# Editing a minibinder against a bacterial pleckstrin homology domain

We begin with a 94-residue minibinder whose four helices and connecting loops lie against a largely hydrophobic surface of its target, a bacterial Pleckstrin homology domain-containing protein. Every structure and outcome here is computed from a predicted interface, not measured.

The target sequence: MATARQRFPMRLERCALPFLAICGGLPRWSYVEVGPQDLLLRFGWAFAATIPRDEIEFVRPARWSPLVGLGWRVTLNGSIGLIGSLAGVVEIGLRRRRLFRLAVLPWPTRRLFVSLQDPEAFLHALTSLPSPS

The starting design: SKEEKIVKFSYAVINDLISRIKKFIDEHPDDDSEELKLLKKILKEFKKIKKEIFKDGGYDLKKAKEFLKFFKKYGPGPEMAEIFMERYFKANNN

The binder's first helix runs from target Val104 past Trp45 to Trp29. Its second also meets target Trp45 and forms a salt bridge with Arg28. The third covers target Phe19 and Ile22, and the following loop hydrogen-bonds to the target strand at Arg73 and Val74. The fourth rests against target Trp72, Val74 and Trp107.

We compare each mutant with the running best, initially this design. Edits are always in the binder.

## 1. Leu36Met/Glu79Lys

Binder Leu36, in helix 2, grazes target Trp29, while loop residue Glu79 rests on target Leu76. My read on the prediction: probably a gain in affinity, and both edits carry forward.

Met36 has no steady contact, and Lys79 still meets target Leu76. Elsewhere, binder Arg20 gains hydrogen bonds to the backbone of target Arg101 and Leu102, while binder Asp16 loses its salt bridge. The edited residues' own contacts don't explain the gain.

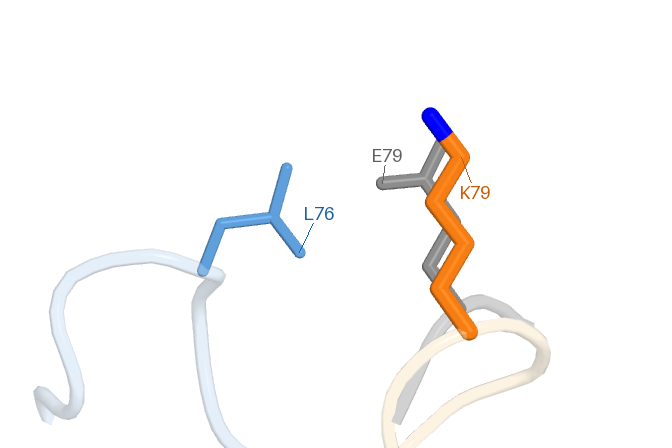
Glu79Lys beside target Leu76, with the old side chain gray, the new one orange and the target blue. Dashes in these pictures mark polar contacts in a single prediction; the text counts only contacts that most of the models share.

## 2. Gly75Leu/Met80His

Binder Gly75 hydrogen-bonds through its backbone to target Arg73; Met80, in helix 4, touches target Val74, Thr75, Leu76 and Trp107. With these edits installed, we expect an inferior binder.

Leu75 keeps the backbone bond. His80 contacts only target Leu76, adding a hydrogen bond to its backbone, which may be poor compensation for methionine's broad hydrophobic contact.

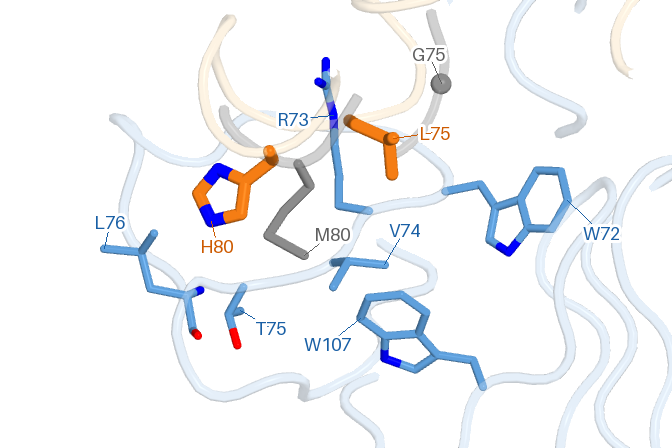
Gly75Leu/Met80His with target Trp72 through Leu76, and Trp107.

## 3. Lys72Glu/Lys90Glu

Binder Lys72, in helix 3, brushes target Arg73; Lys90, in helix 4, has no steady partner. This mutant is predicted to be affinity-enhancing and becomes the running best.

Glu72 hydrogen-bonds through its backbone to target Arg73, binder Pro78 reaches target Val68, and Glu90 stays out of contact. Replacing a positive charge near an arginine plausibly helps, though no salt bridge appears and neither edit is tested alone.

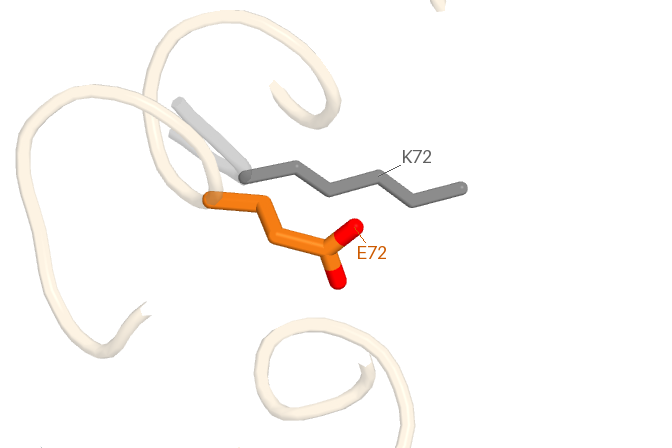
Lys72Glu, with no target residue close enough to draw.

## 4. Met80Ile/Arg87Glu

In helix 4, binder Met80 and Arg87 both lean on target Trp107, and Met80 also meets target Val74. Under these edits, predicted binding is worse.

Ile80 touches target Val74 and Leu76, while Glu87 only skims target Leu105 and Trp107. The likely cost is uncovering that tryptophan, whose ring suits methionine and arginine neighbors.

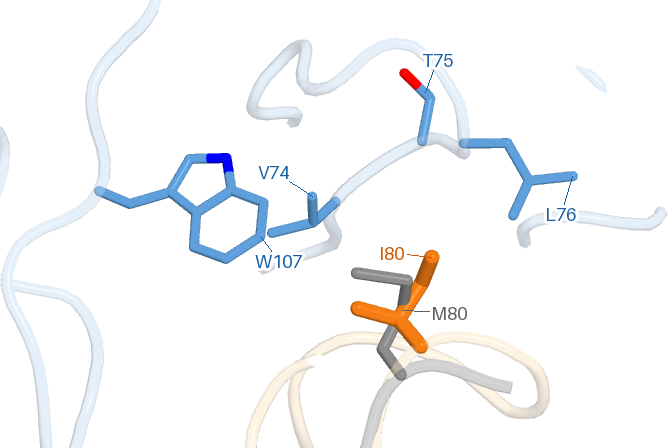
Met80Ile with target Val74, Thr75, Leu76 and Trp107.

## 5. Phe24Glu/Pro78Trp

Binder Phe24, in helix 1, nestles among target Leu26, Trp29, Gly44 and Trp45; loop residue Pro78 touches target Val68. As a variant of the running best, this is modelled as a far weaker binder.

Glu24 forms a salt bridge with target Arg42 but retains only Trp45 of its former partners. Trp78 hardly reaches target Arg73. A charge pair probably cannot repay the lost hydrophobic packing.

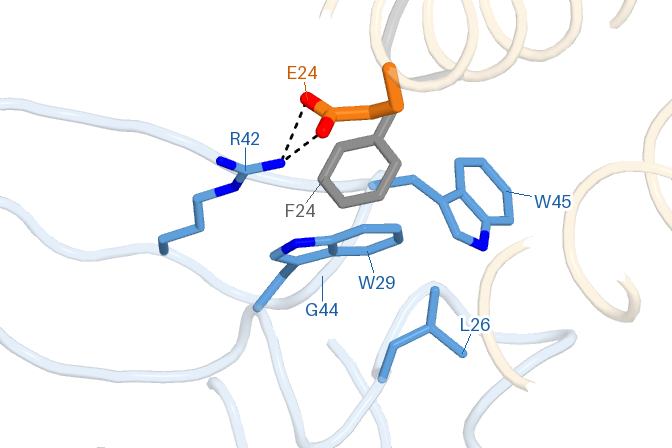
Phe24Glu with target Leu26, Trp29, Arg42, Gly44 and Trp45.

## 6. Lys47Glu/Tyr88Phe

Binder Lys47, in helix 2, makes no lasting contact; Tyr88, in helix 4, sits against target Val104. In the model, these edits leave the binder about as sticky as before, and we don't keep them.

Glu47 remains unengaged, and Phe88 holds the same valine, suggesting that the hydroxyl is dispensable.

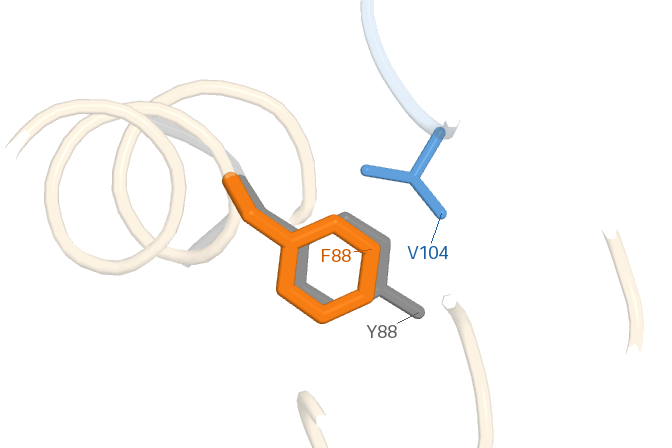
Tyr88Phe beside target Val104.

## 7. Arg20Tyr/Phe24Tyr

In helix 1, binder Arg20 hydrogen-bonds to the backbone of target Ala46, and Phe24 fills the patch around target Trp29 and Trp45. I read this prediction as a probable large loss in affinity.

Tyr20 contacts target Trp45, Ala46 and Ala103, and hydrogen-bonds to Arg101 and the Ala103 backbone. Tyr24 keeps its neighbors and adds a hydrogen bond to target Trp29. Those additions don't explain the loss, but they may displace other contacts: binder Phe46 leaves target Trp45.

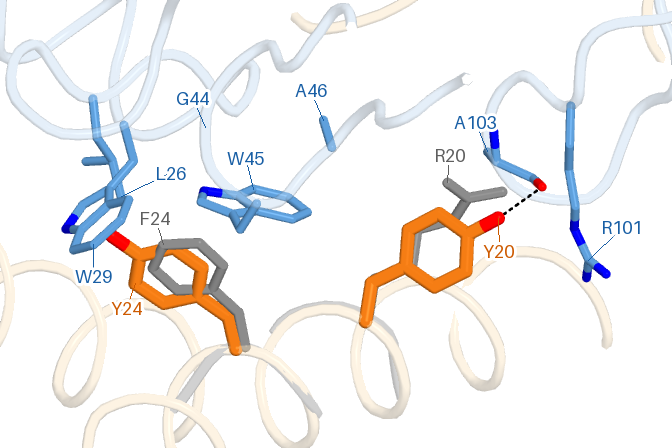
Arg20Tyr/Phe24Tyr with target Trp29, Trp45, Ala46, Arg101 and Ala103.

## 8. His28Pro/Pro76Tyr

Both positions are in loops. Binder His28 touches target Trp29; Pro76 lies against target Trp72 and shares a backbone hydrogen bond with Val74. With this pair installed, we expect a far inferior binder.

The new residues preserve those contacts, and Tyr76 adds target Ala103. However, binder Phe84 loses target Trp72, so the larger ring, or the loss of proline's rigidity, may disturb nearby packing.

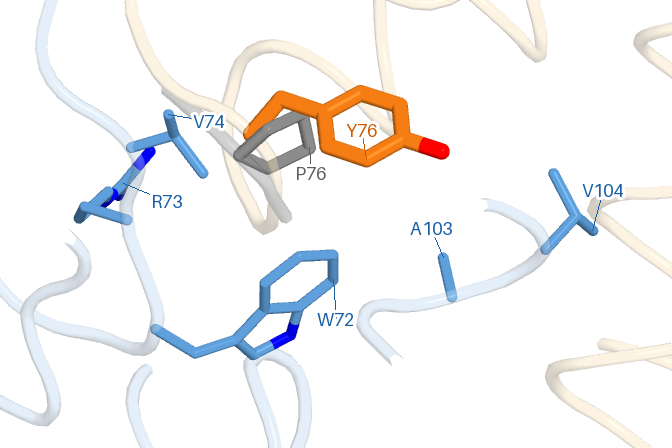
Pro76Tyr with target Trp72, Arg73, Val74, Ala103 and Val104.

## 9. Phe9Leu/Gly75Ser

Binder Phe9, in helix 1, covers target Val104, and the Gly75 backbone bonds to target Arg73. The computation marks this mutant as strongly affinity-lowering.

Ser75 keeps its bond, but binder Leu9 and Val13 both lose target Val104, and binder Phe71 loses target Trp72. The binder seems to reseat, perhaps because leucine has less reach or the loop prefers glycine's flexibility.

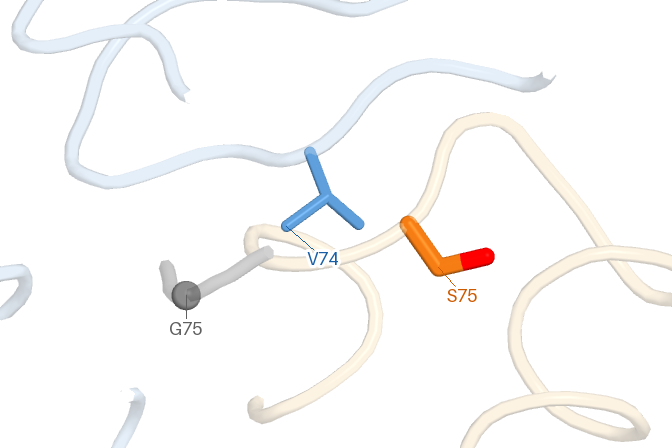
Gly75Ser near target Val74, with the old binder laid onto the new pose.

## 10. Arg20Met/Lys73Tyr

Binder Arg20 bonds to the backbone of target Ala46. Binder Lys73, in helix 3, touches target Phe19 and bonds through its backbone to target Arg73. Under these edits, modelled binding is worse.

Tyr73 preserves lysine's contacts. Met20 settles against target Trp45 and Ala103 but cannot donate arginine's hydrogen bond, which may account for the decline.

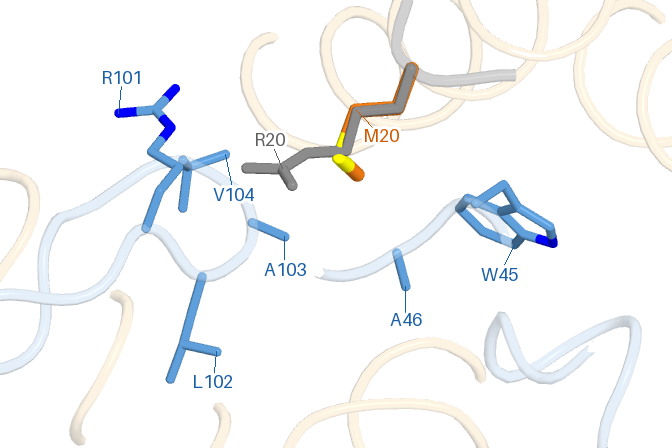
Arg20Met with target Trp45, Ala46 and Arg101 through Val104.

## 11. Phe46Met/Pro76Phe

Binder Phe46, in helix 2, meets target Trp45, and Pro76 meets target Trp72. These edits are predicted to render the binder much less sticky.

Met46 has no stable contact, and Phe76 keeps only the backbone bond to target Val74. Binder Phe84 again loses target Trp72. Loosened packing at both tryptophans is the likely cause.

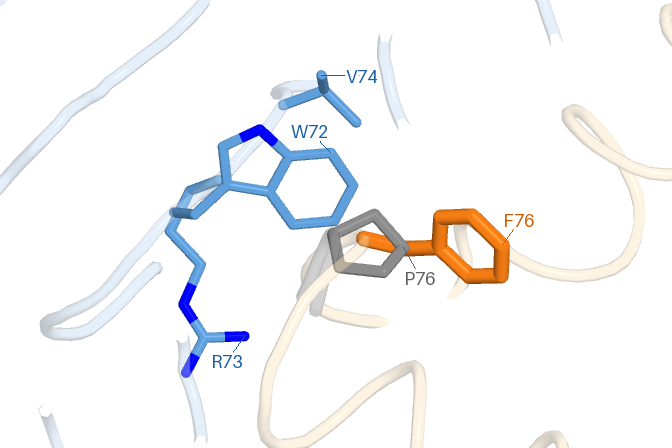
Pro76Phe with target Trp72, Arg73 and Val74.

## 12. Asp31Ile/Leu39Met

Binder Asp31, in a loop, forms a salt bridge with target Arg28; Leu39, in helix 2, touches target Trp45. Against the running best, this is computed to be about equally effective, so it isn't kept.

Ile31 finds target Trp29, and Met39 spans target Leu26 and Trp45. The added hydrophobic contact may offset the salt bridge and hydrogen bonds lost at target Arg28.

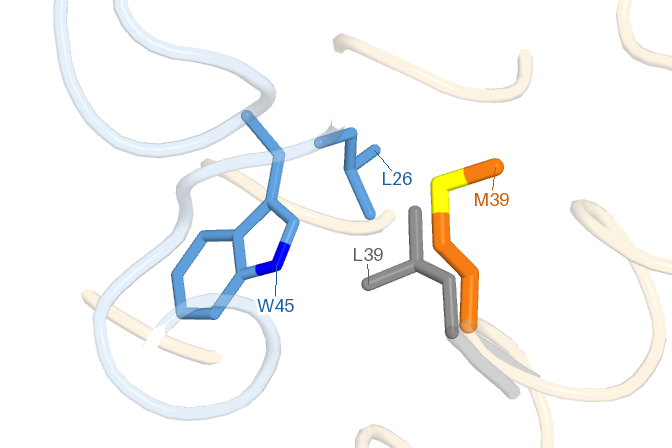
Leu39Met with target Leu26 and Trp45.

## 13. Val13Ala/Phe46Leu

Binder Val13, in helix 1, rests on target Val104, and Phe46 on target Trp45. My read on the model: probably a loss in affinity.

Ala13 scarcely reaches its valine, and Leu46 has no consistent partner. Both replacements are still nonpolar, but apparently too small for these spaces.

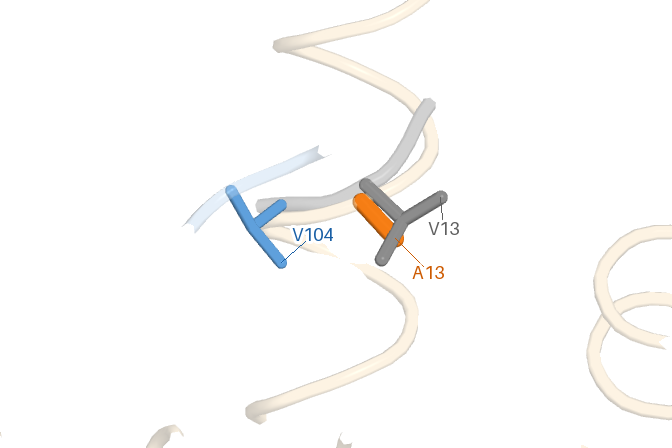
Val13Ala beside target Val104.

## 14. His28Asn/Tyr88Ile

Binder His28 lies against target Trp29, and Tyr88 against target Val104. With these edits in place, the prediction is a far inferior binder.

Asn28 only grazes its tryptophan, and Ile88 falls out of steady contact. Binder Phe9 and Val13 also lose target Val104, suggesting that the ring at position 88 may support a whole cluster.

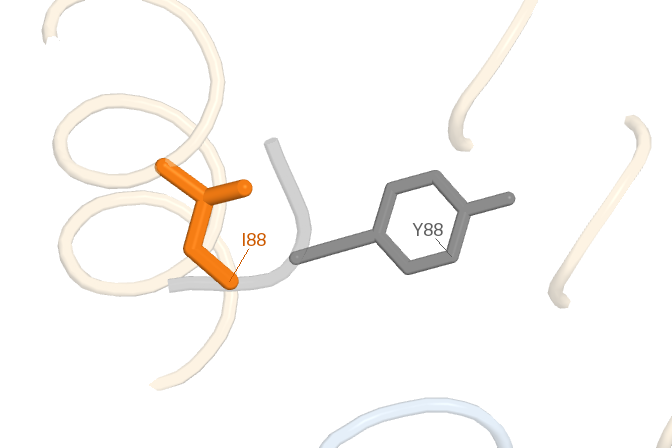
Tyr88Ile, with the old binder laid onto the new pose and no target residue close enough to draw.

## 15. Pro76Ile/Tyr88Phe

Binder Pro76 touches target Trp72 and bonds to the Val74 backbone; Tyr88 touches target Val104. This mutant is predicted to be strongly affinity-lowering.

Both replacements keep those contacts, yet binder Phe84 once more loses target Trp72. Since Tyr88Phe was tolerated in mutant 6, I suspect Pro76Ile: proline may hold the loop in a shape that positions helix 4.

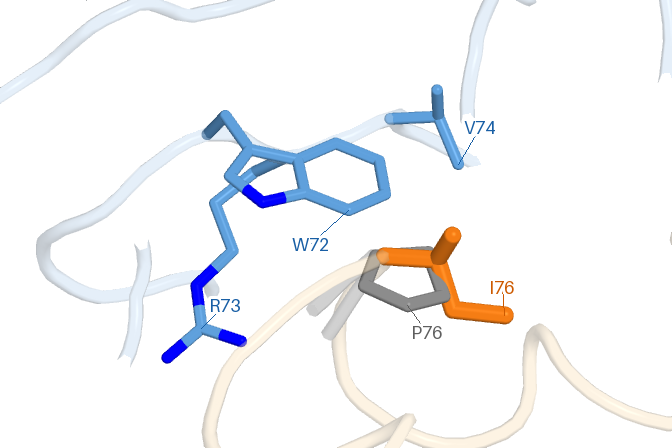
Pro76Ile with target Trp72, Arg73 and Val74.

## 16. Phe9Tyr/Ile21Val

Along helix 1, binder Phe9 meets target Val104, and Ile21 meets target Trp45. Under this pair, computed binding is worse.

Val21 still reaches the tryptophan, but Tyr9 only brushes its valine. The polar hydroxyl may suit that spot poorly, and the shorter Val21 may fit less snugly.

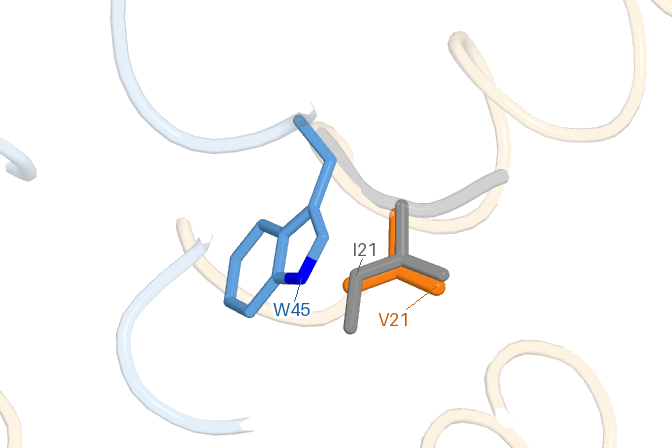
Ile21Val beside target Trp45.

## 17. Asp30Asn/Tyr88Phe

Binder Asp30 sits in a loop without a steady partner, while Tyr88 contacts target Val104. In the prediction, these edits make the binder no more or less sticky to speak of, and the running best stands.

Asn30 stays unengaged and Phe88 keeps the valine, again suggesting that the ring is what matters.

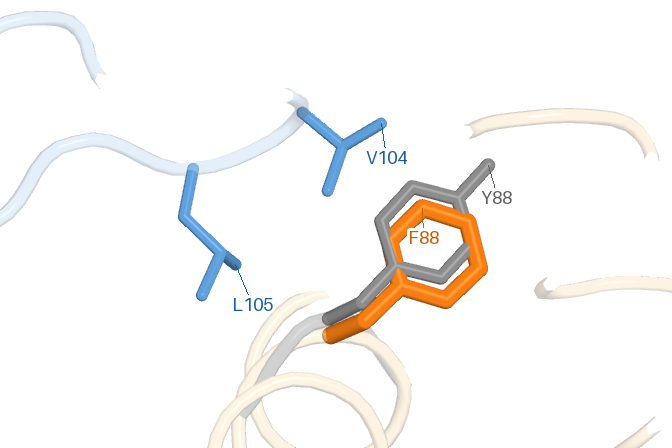
Tyr88Phe with target Val104 and Leu105.

## 18. Phe9Tyr/Asp16Trp

Binder Phe9 touches target Val104; Asp16, farther along helix 1, touches target Ala103 and Val104. As a variant of the running best, this is expected to be a weaker binder.

Trp16 extends its reach to target Trp45 and Ala46, but binder Arg20 switches backbone partners and approaches the like-charged target Arg42. Tyr9 again hardly meets its valine, so crowding, repulsion or that weakened contact could be responsible.

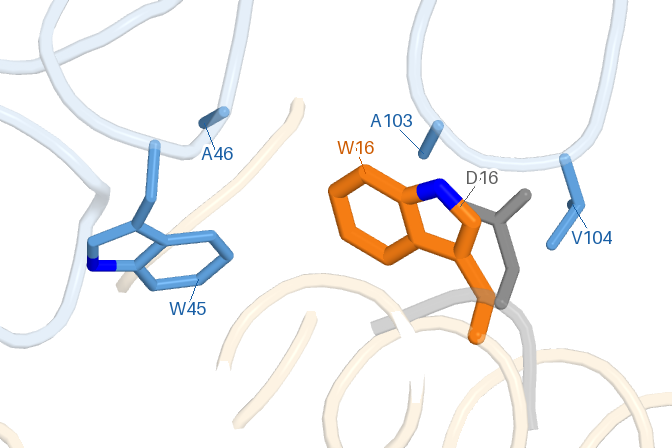
Asp16Trp with target Trp45, Ala46, Ala103 and Val104.

## 19. Tyr74Ile/Gly77Ala

Binder Tyr74, in helix 3, covers target Phe19, Ile22 and Cys23; loop residue Gly77 skims target Arg73. I read the prediction as a probable loss in affinity.

Ile74 misses target Phe19, as does binder Lys73 now, and Ala77 just grazes target Val74. Isoleucine probably cannot span this target helix as the aromatic ring does.

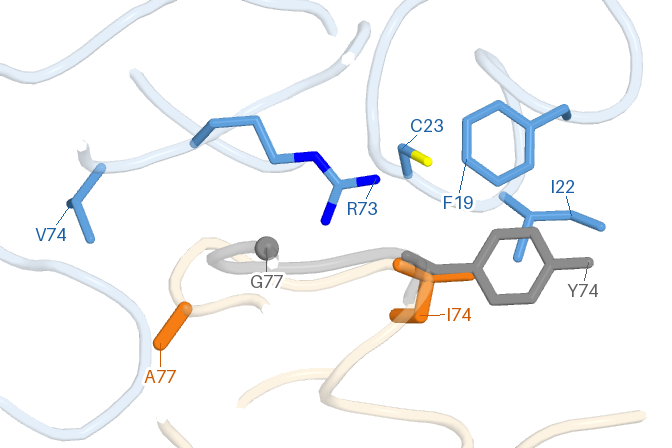
Tyr74Ile/Gly77Ala with target Phe19, Ile22, Cys23, Arg73 and Val74.

## What this target wants

The overall best is mutant 3, carrying Leu36Met/Lys72Glu/Glu79Lys/Lys90Glu. It is predicted to bind far better than the start, with a confidently modelled interface.

Its sequence: SKEEKIVKFSYAVINDLISRIKKFIDEHPDDDSEEMKLLKKILKEFKKIKKEIFKDGGYDLKKAKEFLKFFEKYGPGPKMAEIFMERYFEANNN

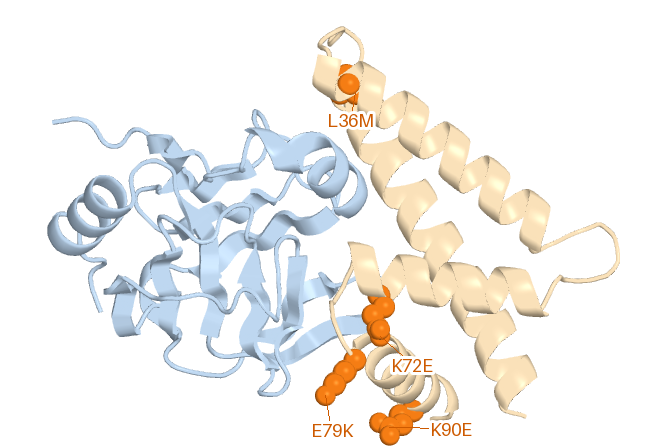
The final complex, with the target pale blue, the binder pale orange and side chains that differ from the start as orange spheres.

The predictions favor adjusting the margins of the interface, including their charges, while preserving its hydrophobic center. Because the edits come in pairs, preferences at single positions remain inferences.

They favor aromatic rings on the nonpolar patches: binder Phe24 and Phe46 at target Trp45, binder Tyr74 at target Phe19, and binder Phe9 with either Tyr88 or Phe88 at target Val104, supported by binder Val13. Binder Met80 and Arg87 cover target Trp107, alongside the broadly contacting binder Phe84, which is never edited.

They also favor binder Gly75 and Pro76 along the target strand, and binder Arg20 as a hydrogen-bond donor to the target backbone. The salt bridge from binder Asp31 looks negotiable when hydrophobic contact replaces it.

What the predictions discourage is shrinking the hydrophobic anchors, putting a charge in their place and, most consistently, replacing binder Pro76. Even bulky residues that add contacts, as at binder positions 16 and 20, appear in mutants predicted to bind worse, so judge each new contact together with what it displaces.